Interviewer: A methionine on a helix of our target, thioredoxin, lies against several side chains of the starting nanobody.

The target sequence is: MKIKILGTGCPNCKVLEKNTKDAVEELKIKAEIEKVTDITKIMEYGIMSIPALVIDEKVVSYGKVLSSNEIKKLLK

The starting nanobody is: EVQLVESGGGLVQAGGSLRLFCAASGFTFSDYATAWLRQAPGKRREWVALIESDGNIEYADSVKDRFTISRDNAKNTVSLQMNSLKPEDTAIYFCARLESGYQILWGQGTQVTVSS

Modelled complex:
């Protein structure tokens, strides 16, 4: 499973990253978490705002900071 | 109301040229970074060119030396001059504005078709 955090390093992007790491750890799943910070690459996902969460190349959220519980629901 | 409207798309023969325009209403292009992206059928959206508010310009390697992005502050437009067109350039072309707060404003796109 590959998870991407799309964001330029803003405070909300950091919170989403932490909540994603917490969710992966709590579910005890094996996942690679990558940060994507290059705005030209971020735009290729066609999203309306950052931060965004991508799971196995599918955009599952953009423009909000999901809680660890919300992310766990998306990983199941 | 804030909008981007693309125009200038159409059908062109390989080796030909086409000029796309992106018109803004409700804001001034010189205050923002503006990009062109394209999406071919069944493929992911691909970044093509970027012009920053300070005028700095970048291109994707696949279009470098063939495409030219420019901004006309008097007309409040951004354009993309596309030369030496190839069939693989066939796509819907989108202009997009980056704004503070990390939101991205997209136009609806204009179709470019390059026939062999």
């Amino acid at each position: 499973m590959k998870i991407k955090i799309l964001g330029t390093g803003c405070p909300n992007c950091k919170v989403l990253e932490k909540n994603t790491k917490d969710a992966v750890e709590e579910l005890k799943i094996k996942a690679e978490i990558e940060k994507v910070t290059d705005i030209t690459k971020i735009m290729e996902y066609g999203i309306m705002s950052i931060p965004a969460l991508v799971i196995d190349e599918k955009v599952v959220s953009y423009g909000k900071v999901l809680s660890s519980n919300e992310i766990k629901k998306l990983l199941k | 109301e804030v909008q981007l409207v693309e125009s200038g798309g159409g059908l062109v023969q390989a080796g030909g040229s086409l000029r796309l325009f992106c018109a803004a209403s409700g804001f001034t292009f010189s205050d923002y970074a503006t990009a062109w992206l394209r999406q071919a059928p069944g493929k992911r959206r691909e970044w093509v060119a970027l012009i920053e508010s300070d005028g700095n310009i970048e291109y994707a390697d696949s279009v470098k030396d063939r495409f030219t992005i420019s901004r006309d502050n008097a007309k409040n437009t951004v354009s993309l001059q596309m030369n030496s067109l190839k069939p693989e350039d066939t796509a819907i072309y989108f202009c997009a504005r980056l704004e503070s707060g990390y939101q991205i404003l997209w136009g609806q796109g204009t179709q470019v078709t390059v026939s062999s």

Numbering each chain sequentially, without an antibody scheme, how do they meet?

Designer: Every structure and binding effect here is a model's prediction, not an experimental finding. That methionine, target Met43, touches binder Ala35, Leu37, Leu98, Ile104 and Trp106. The nanobody's framework also covers target Thr40 and Glu44, while its CDR3 loop forms backbone hydrogen bonds with target Met48 and Ile50.

Interviewer: Does Tyr102Gly leave binding better or worse than at the start?

Designer: Worse, by prediction. This CDR3 tyrosine rests against target Cys10 and Ile50, bonding backbone to backbone with the latter. With glycine, no reliable binding arrangement emerges. Lost packing or added flexibility may matter, at least in this sequence.

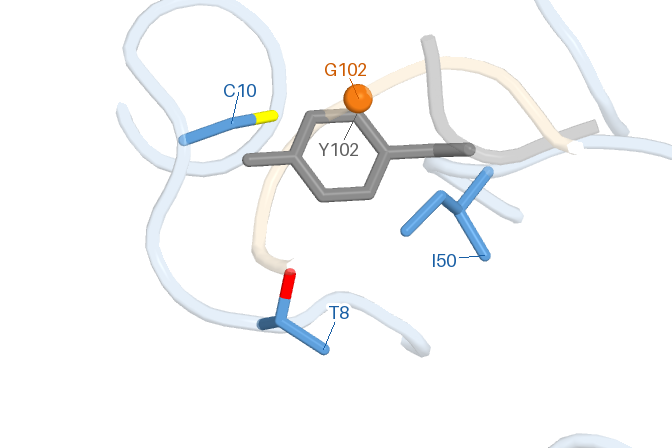
Tyr102Gly, with the old side chain gray, the new residue orange, and target Thr8, Cys10 and Ile50 blue. Dashes in these pictures mark polar contacts in a single prediction; a bond that most other predictions lack is treated as absent in the text.

Interviewer: Does Asn56Ala outperform the starting design?

Designer: No, they are predicted to perform alike. Neither residue at this CDR2 position keeps contact with the target, and the starting design remains the current lead.

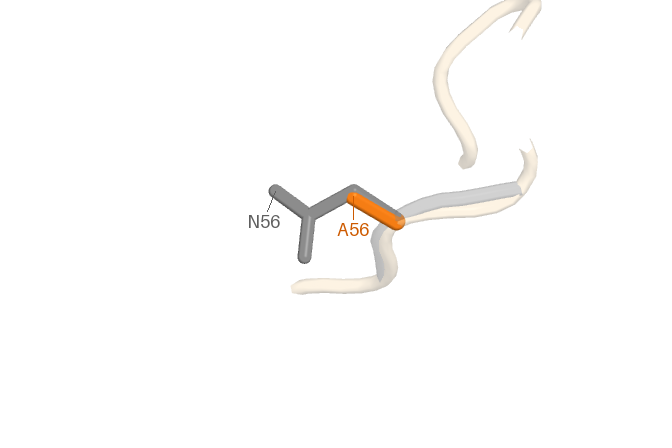
Asn56Ala, with no target residue close enough to draw.

Interviewer: How does Ala33Leu fare?

Designer: It fares better in the model and becomes the current lead. Neither side chain at this CDR1 position touches the target consistently, so contacts don't explain the gain.

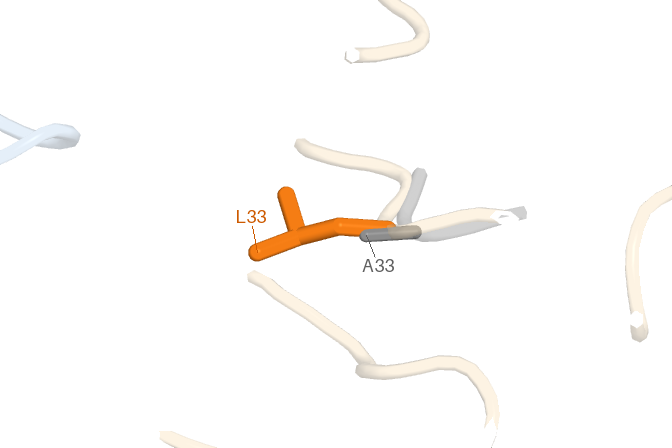
Ala33Leu, with no target residue within drawing range.

Interviewer: Should we expect Ile104Arg to improve binding?

Designer: No, expect a decline. Binder Ile104, in CDR3, lies against target Met43 and Met48 and bonds to the latter's backbone. The arginine design has no dependable placement, plausibly because a long, charged side chain suits those greasy methionines poorly.

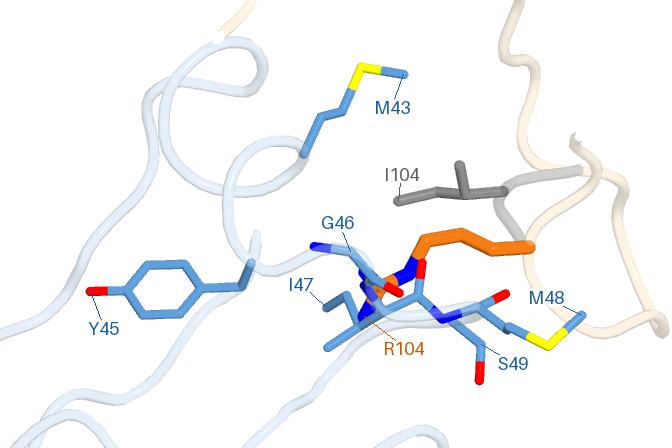
Ile104Arg overlaid on the earlier pose, beside target Met43, Ile47 and Met48.

Interviewer: Is binding better or worse with Tyr102Phe?

Designer: Neither; predicted binding is about equal, so tyrosine stays. Phenylalanine keeps the contact with target Cys10 and the backbone bond to target Ile50, adding some packing there. The hydroxyl appears dispensable.

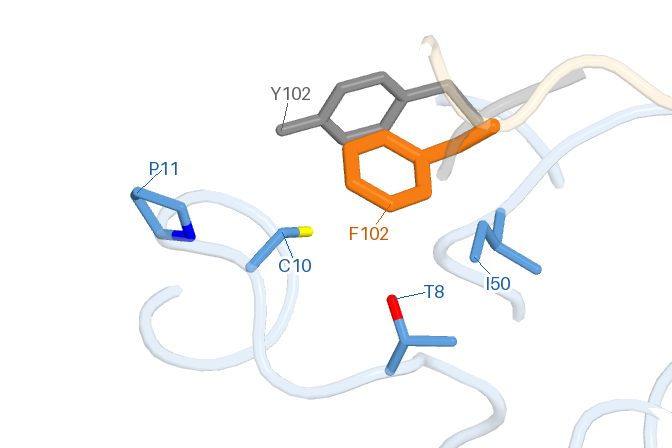
Tyr102Phe near target Cys10, Pro11 and Ile50.

Interviewer: Does Ala96Met + Leu98Glu + Gln103Asp + Ile104Val outperform the current lead?

Designer: No, it is predicted to underperform badly. Binder Leu98 and Ile104 normally cover target Ile39, Met43 and Met48, whereas this design finds no clear fit. A carboxylate beside nonpolar Ile39 could be costly, but the four substitutions cannot be separated.

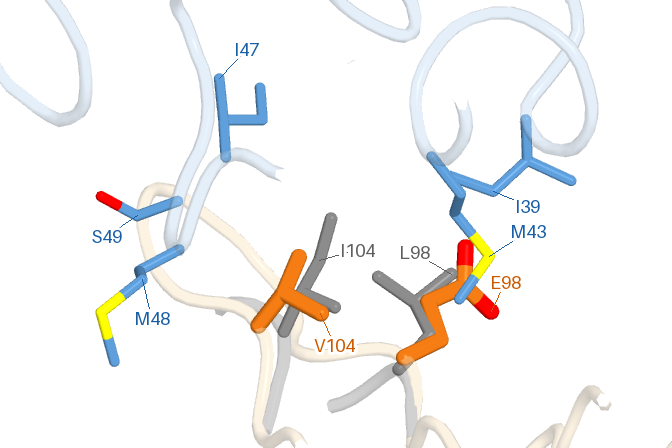
Ile104Val and Leu98Glu overlaid on the earlier pose, near target Ile39, Met43 and Met48.

Interviewer: How does Leu98Val + Gly101Arg + Tyr102Trp + Ile104His fare?

Designer: Far worse, the model suggests. It replaces the CDR3 side chains touching target Cys10, Ile39, Met43 and Met48 all at once, and its position becomes uncertain. Polar histidine against the methionines is one possible cause.

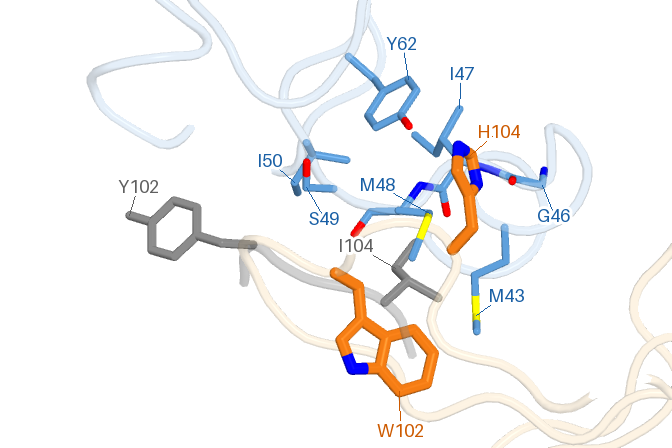
Tyr102Trp and Ile104His overlaid on the earlier pose, near target Met43, Met48 and Ile50.

Interviewer: If we introduce Ala35Gly, should the binder improve?

Designer: No, expect a large decline. This CDR1 alanine presses its methyl group against target Met43. Glycine removes it, and no convincing complex remains. A small cavity or a looser backbone might be responsible.

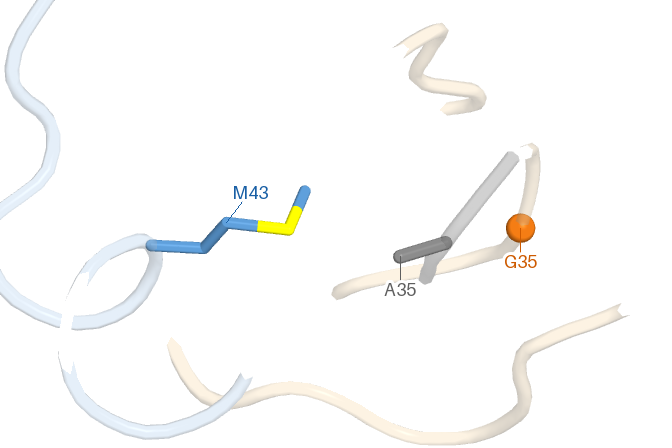
Ala35Gly beside target Met43.

Interviewer: Tell me whether Ala96Leu makes binding better or worse.

Designer: Worse, as modelled. Binder Ala96, at the base of CDR3, only grazes target Met43, and with leucine the binder cannot be placed reliably. There may be too little room for a larger side chain.

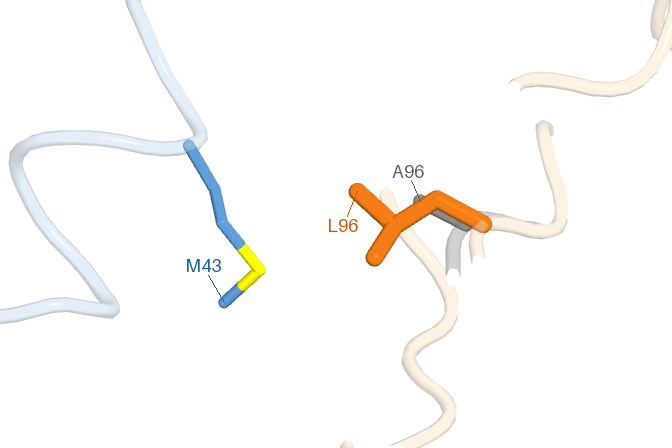
Ala96Leu beside target Met43.

Interviewer: Does Tyr102Ala beat the current lead?

Designer: No, predicted binding falls far short. The ring touching target Cys10 disappears, and the docking becomes unclear. Alanine could still make the backbone bond to target Ile50, so the ring may help seat this particular version of the loop.

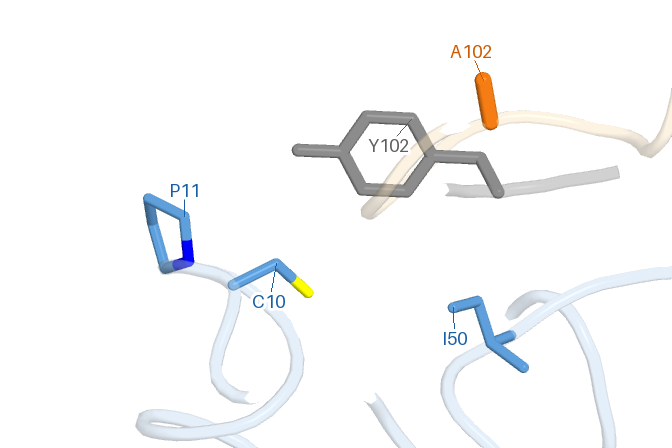
Tyr102Ala near target Cys10, Pro11 and Ile50.

Interviewer: Briefly, how does Gln103Arg fare?

Designer: It is predicted to fare better, and joins Ala33Leu in the current lead. Both glutamine and arginine merely brush target Met48 and Ser49, so no new contact accounts for the improvement.

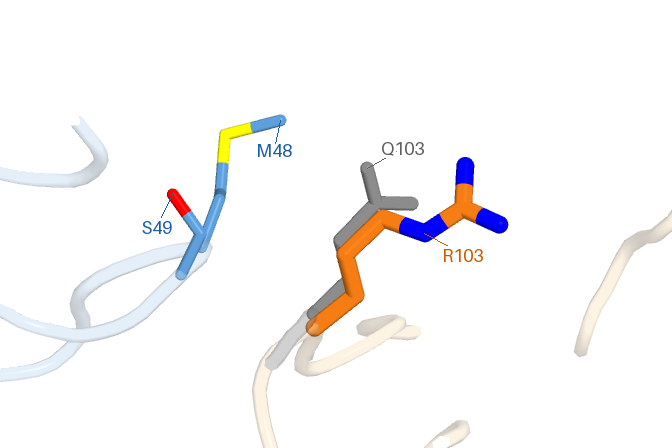
Gln103Arg beside target Met48 and Ser49.

Interviewer: Should Ala35Pro + Arg97Thr + Leu98Ile + Tyr102Gln improve on that?

Designer: No, expect a decline. Yet proline still meets target Met43, isoleucine meets target Ile39, and glutamine keeps the backbone bond to target Ile50. Packing even appears elsewhere, against target Tyr45, Ile47 and Met48. The contacts leave this loss unexplained.

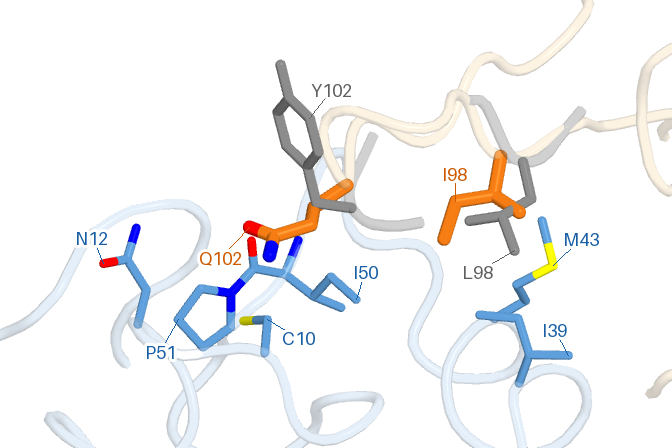
Tyr102Gln and Leu98Ile near target Cys10, Ile39, Met43 and Ile50.

Interviewer: Is Leu33Phe + Gly101Glu + Tyr102Trp + Ile104Ala better or worse?

Designer: Much worse in the prediction, with no settled arrangement. Alanine probably cannot span target Met43 and Met48 as binder Ile104 does, although the three enlarged side chains may also contribute.

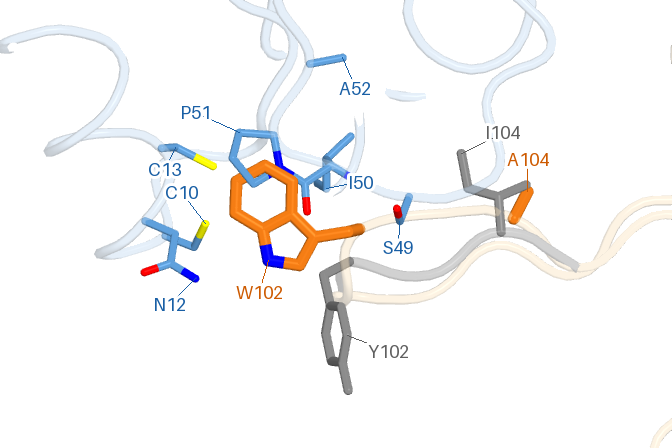
Tyr102Trp and Ile104Ala overlaid on the earlier pose, near target Cys10, Ser49 and Ile50.

Interviewer: Does Asp54Ser + Asn56Ala + Glu99Asp + Tyr102Gly outperform the current lead?

Designer: Yes, it does in the model, and all four carry forward. The first three positions make no lasting target contact, while glycine retains the backbone bond to target Ile50. Binder Ile104 gains contact with target Ile47, and binder Arg45 loses target Gly46.

Tyr102Gly alone is unfavorable in the starting design. Here, though, the tyrosine being replaced already lacks its packing against target Cys10, so removing it may cost less. No single substitution can take the credit.

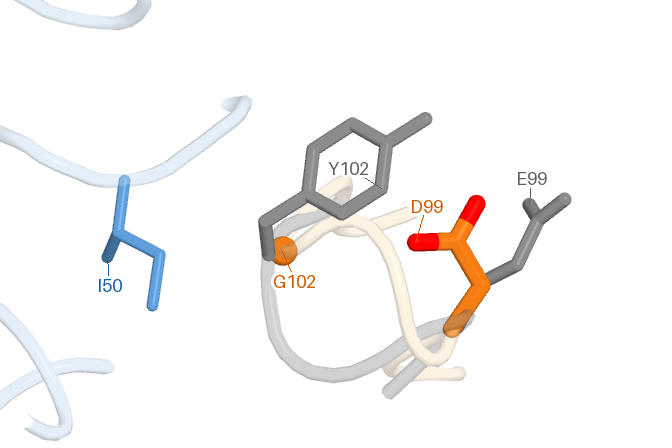
Tyr102Gly and Glu99Asp with target Ile50.

Interviewer: How does Leu98Phe fare against the target?

Designer: Its computed binding is far worse. Leucine sits against target Ile39, while the phenylalanine design has no well-defined fit. This ring may sit poorly in this loop, but the contacts don't show why.

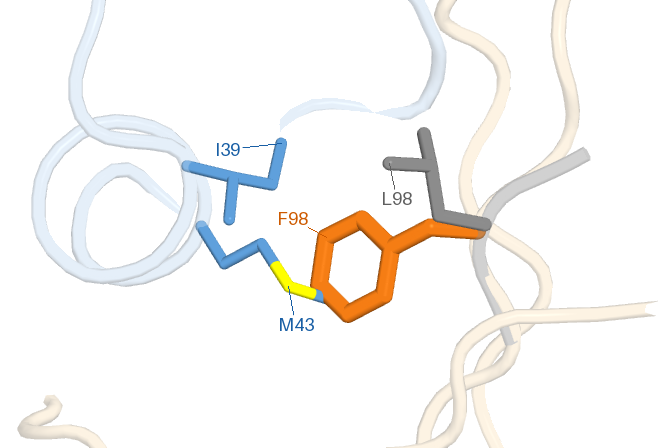
Leu98Phe overlaid on the earlier pose, beside target Ile39 and Met43.

Interviewer: Should we expect improvement from Phe29Ile + Glu52Arg + Leu98Trp + Gly101Tyr?

Designer: Yes, improvement is expected, and this becomes the current lead. Where leucine covers only target Ile39, tryptophan also reaches target Thr8, Ile42, Met43 and Ile50. Binder Arg52 skims target Ile39, binder Tyr101 skims target Ile50 as glycine does, and binder position 29 still has no steady contact.

The broad indole plausibly suits this mostly nonpolar patch. Given phenylalanine's result, however, an aromatic ring alone is not enough, and the accompanying substitutions may matter.

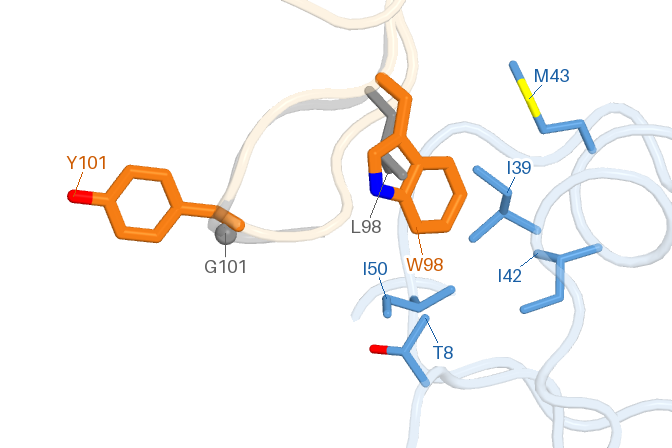
Leu98Trp and Gly101Tyr with target Thr8, Ile39, Ile42, Met43 and Ile50.

Interviewer: Does Ala35Thr + Leu50Ile + Arg103Ile + Ile104Thr leave binding better or worse?

Designer: Far worse, by prediction, and the binder shifts. Its Ile104 contacts target Met43, Ile47 and Met48, but threonine holds none of them. Binder Ile103 takes over the backbone bond to target Met48, while framework Leu37 and Arg45 lose target Glu44. Losing a hydrophobic anchor could explain this, though that substitution is not isolated.

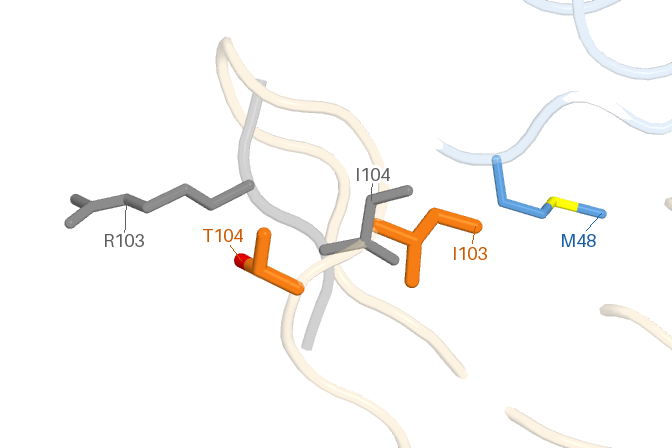
Ile104Thr and Arg103Ile beside target Met48, with the old binder overlaid on the new pose.

Interviewer: Does Ile104Trp outperform the current lead?

Designer: No, it is predicted to underperform by a wide margin. Isoleucine's fit among target Met43, Ile47 and Met48 gives way to an unresolved placement. Tryptophan is also hydrophobic, so its bulk or shape is the likelier problem.

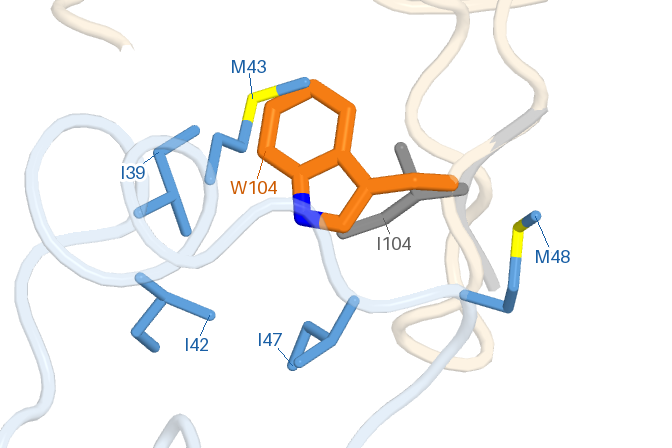
Ile104Trp overlaid on the earlier pose, near target Met43, Ile47 and Met48.

Interviewer: Which design is best overall?

Designer: The one carrying Phe29Ile + Ala33Leu + Glu52Arg + Asp54Ser + Asn56Ala + Leu98Trp + Glu99Asp + Gly101Tyr + Tyr102Gly + Gln103Arg. It is predicted to bind far better than the start, with moderate confidence in its interface.

Its sequence is: EVQLVESGGGLVQAGGSLRLFCAASGFTISDYLTAWLRQAPGKRREWVALIRSSGAIEYADSVKDRFTISRDNAKNTVSLQMNSLKPEDTAIYFCARWDSYGRILWGQGTQVTVSS

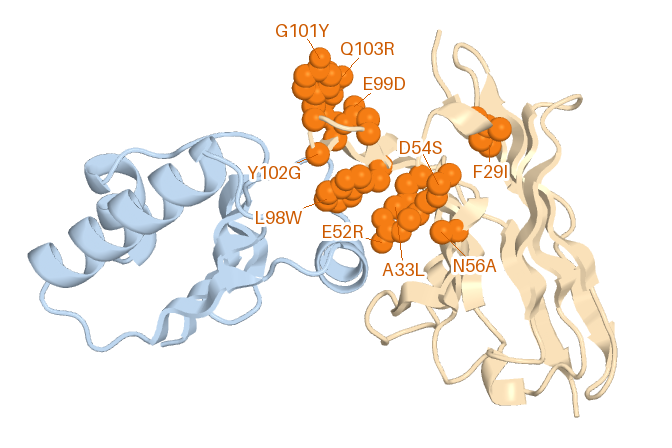
The whole final complex, with the target pale blue, the binder pale orange, and side chains that differ from the start as orange spheres.

Interviewer: What does this target want from a binder?

Designer: The predictions favor closely fitted nonpolar side chains around target Met43: binder Ala35, Leu37, Trp98, Ile104 and Trp106. They favor keeping alanine at binder positions 35 and 96 and isoleucine at 104, with tryptophan at 98 supported only alongside its companion substitutions. Binder Arg45 and Trp47 cover target Glu44, although alternatives there, as at binder Leu37 and Trp106, are untested.

Binder positions 102 and 104 supply backbone bonds to target Ile50 and Met48, and whether 102 needs a ring appears to depend on the surrounding sequence. Binder Leu33 and Arg103 each help without an evident contact explanation.

The predictions argue against glycine at binder position 35, leucine at 96, phenylalanine alone at 98, and charge or great bulk at 104.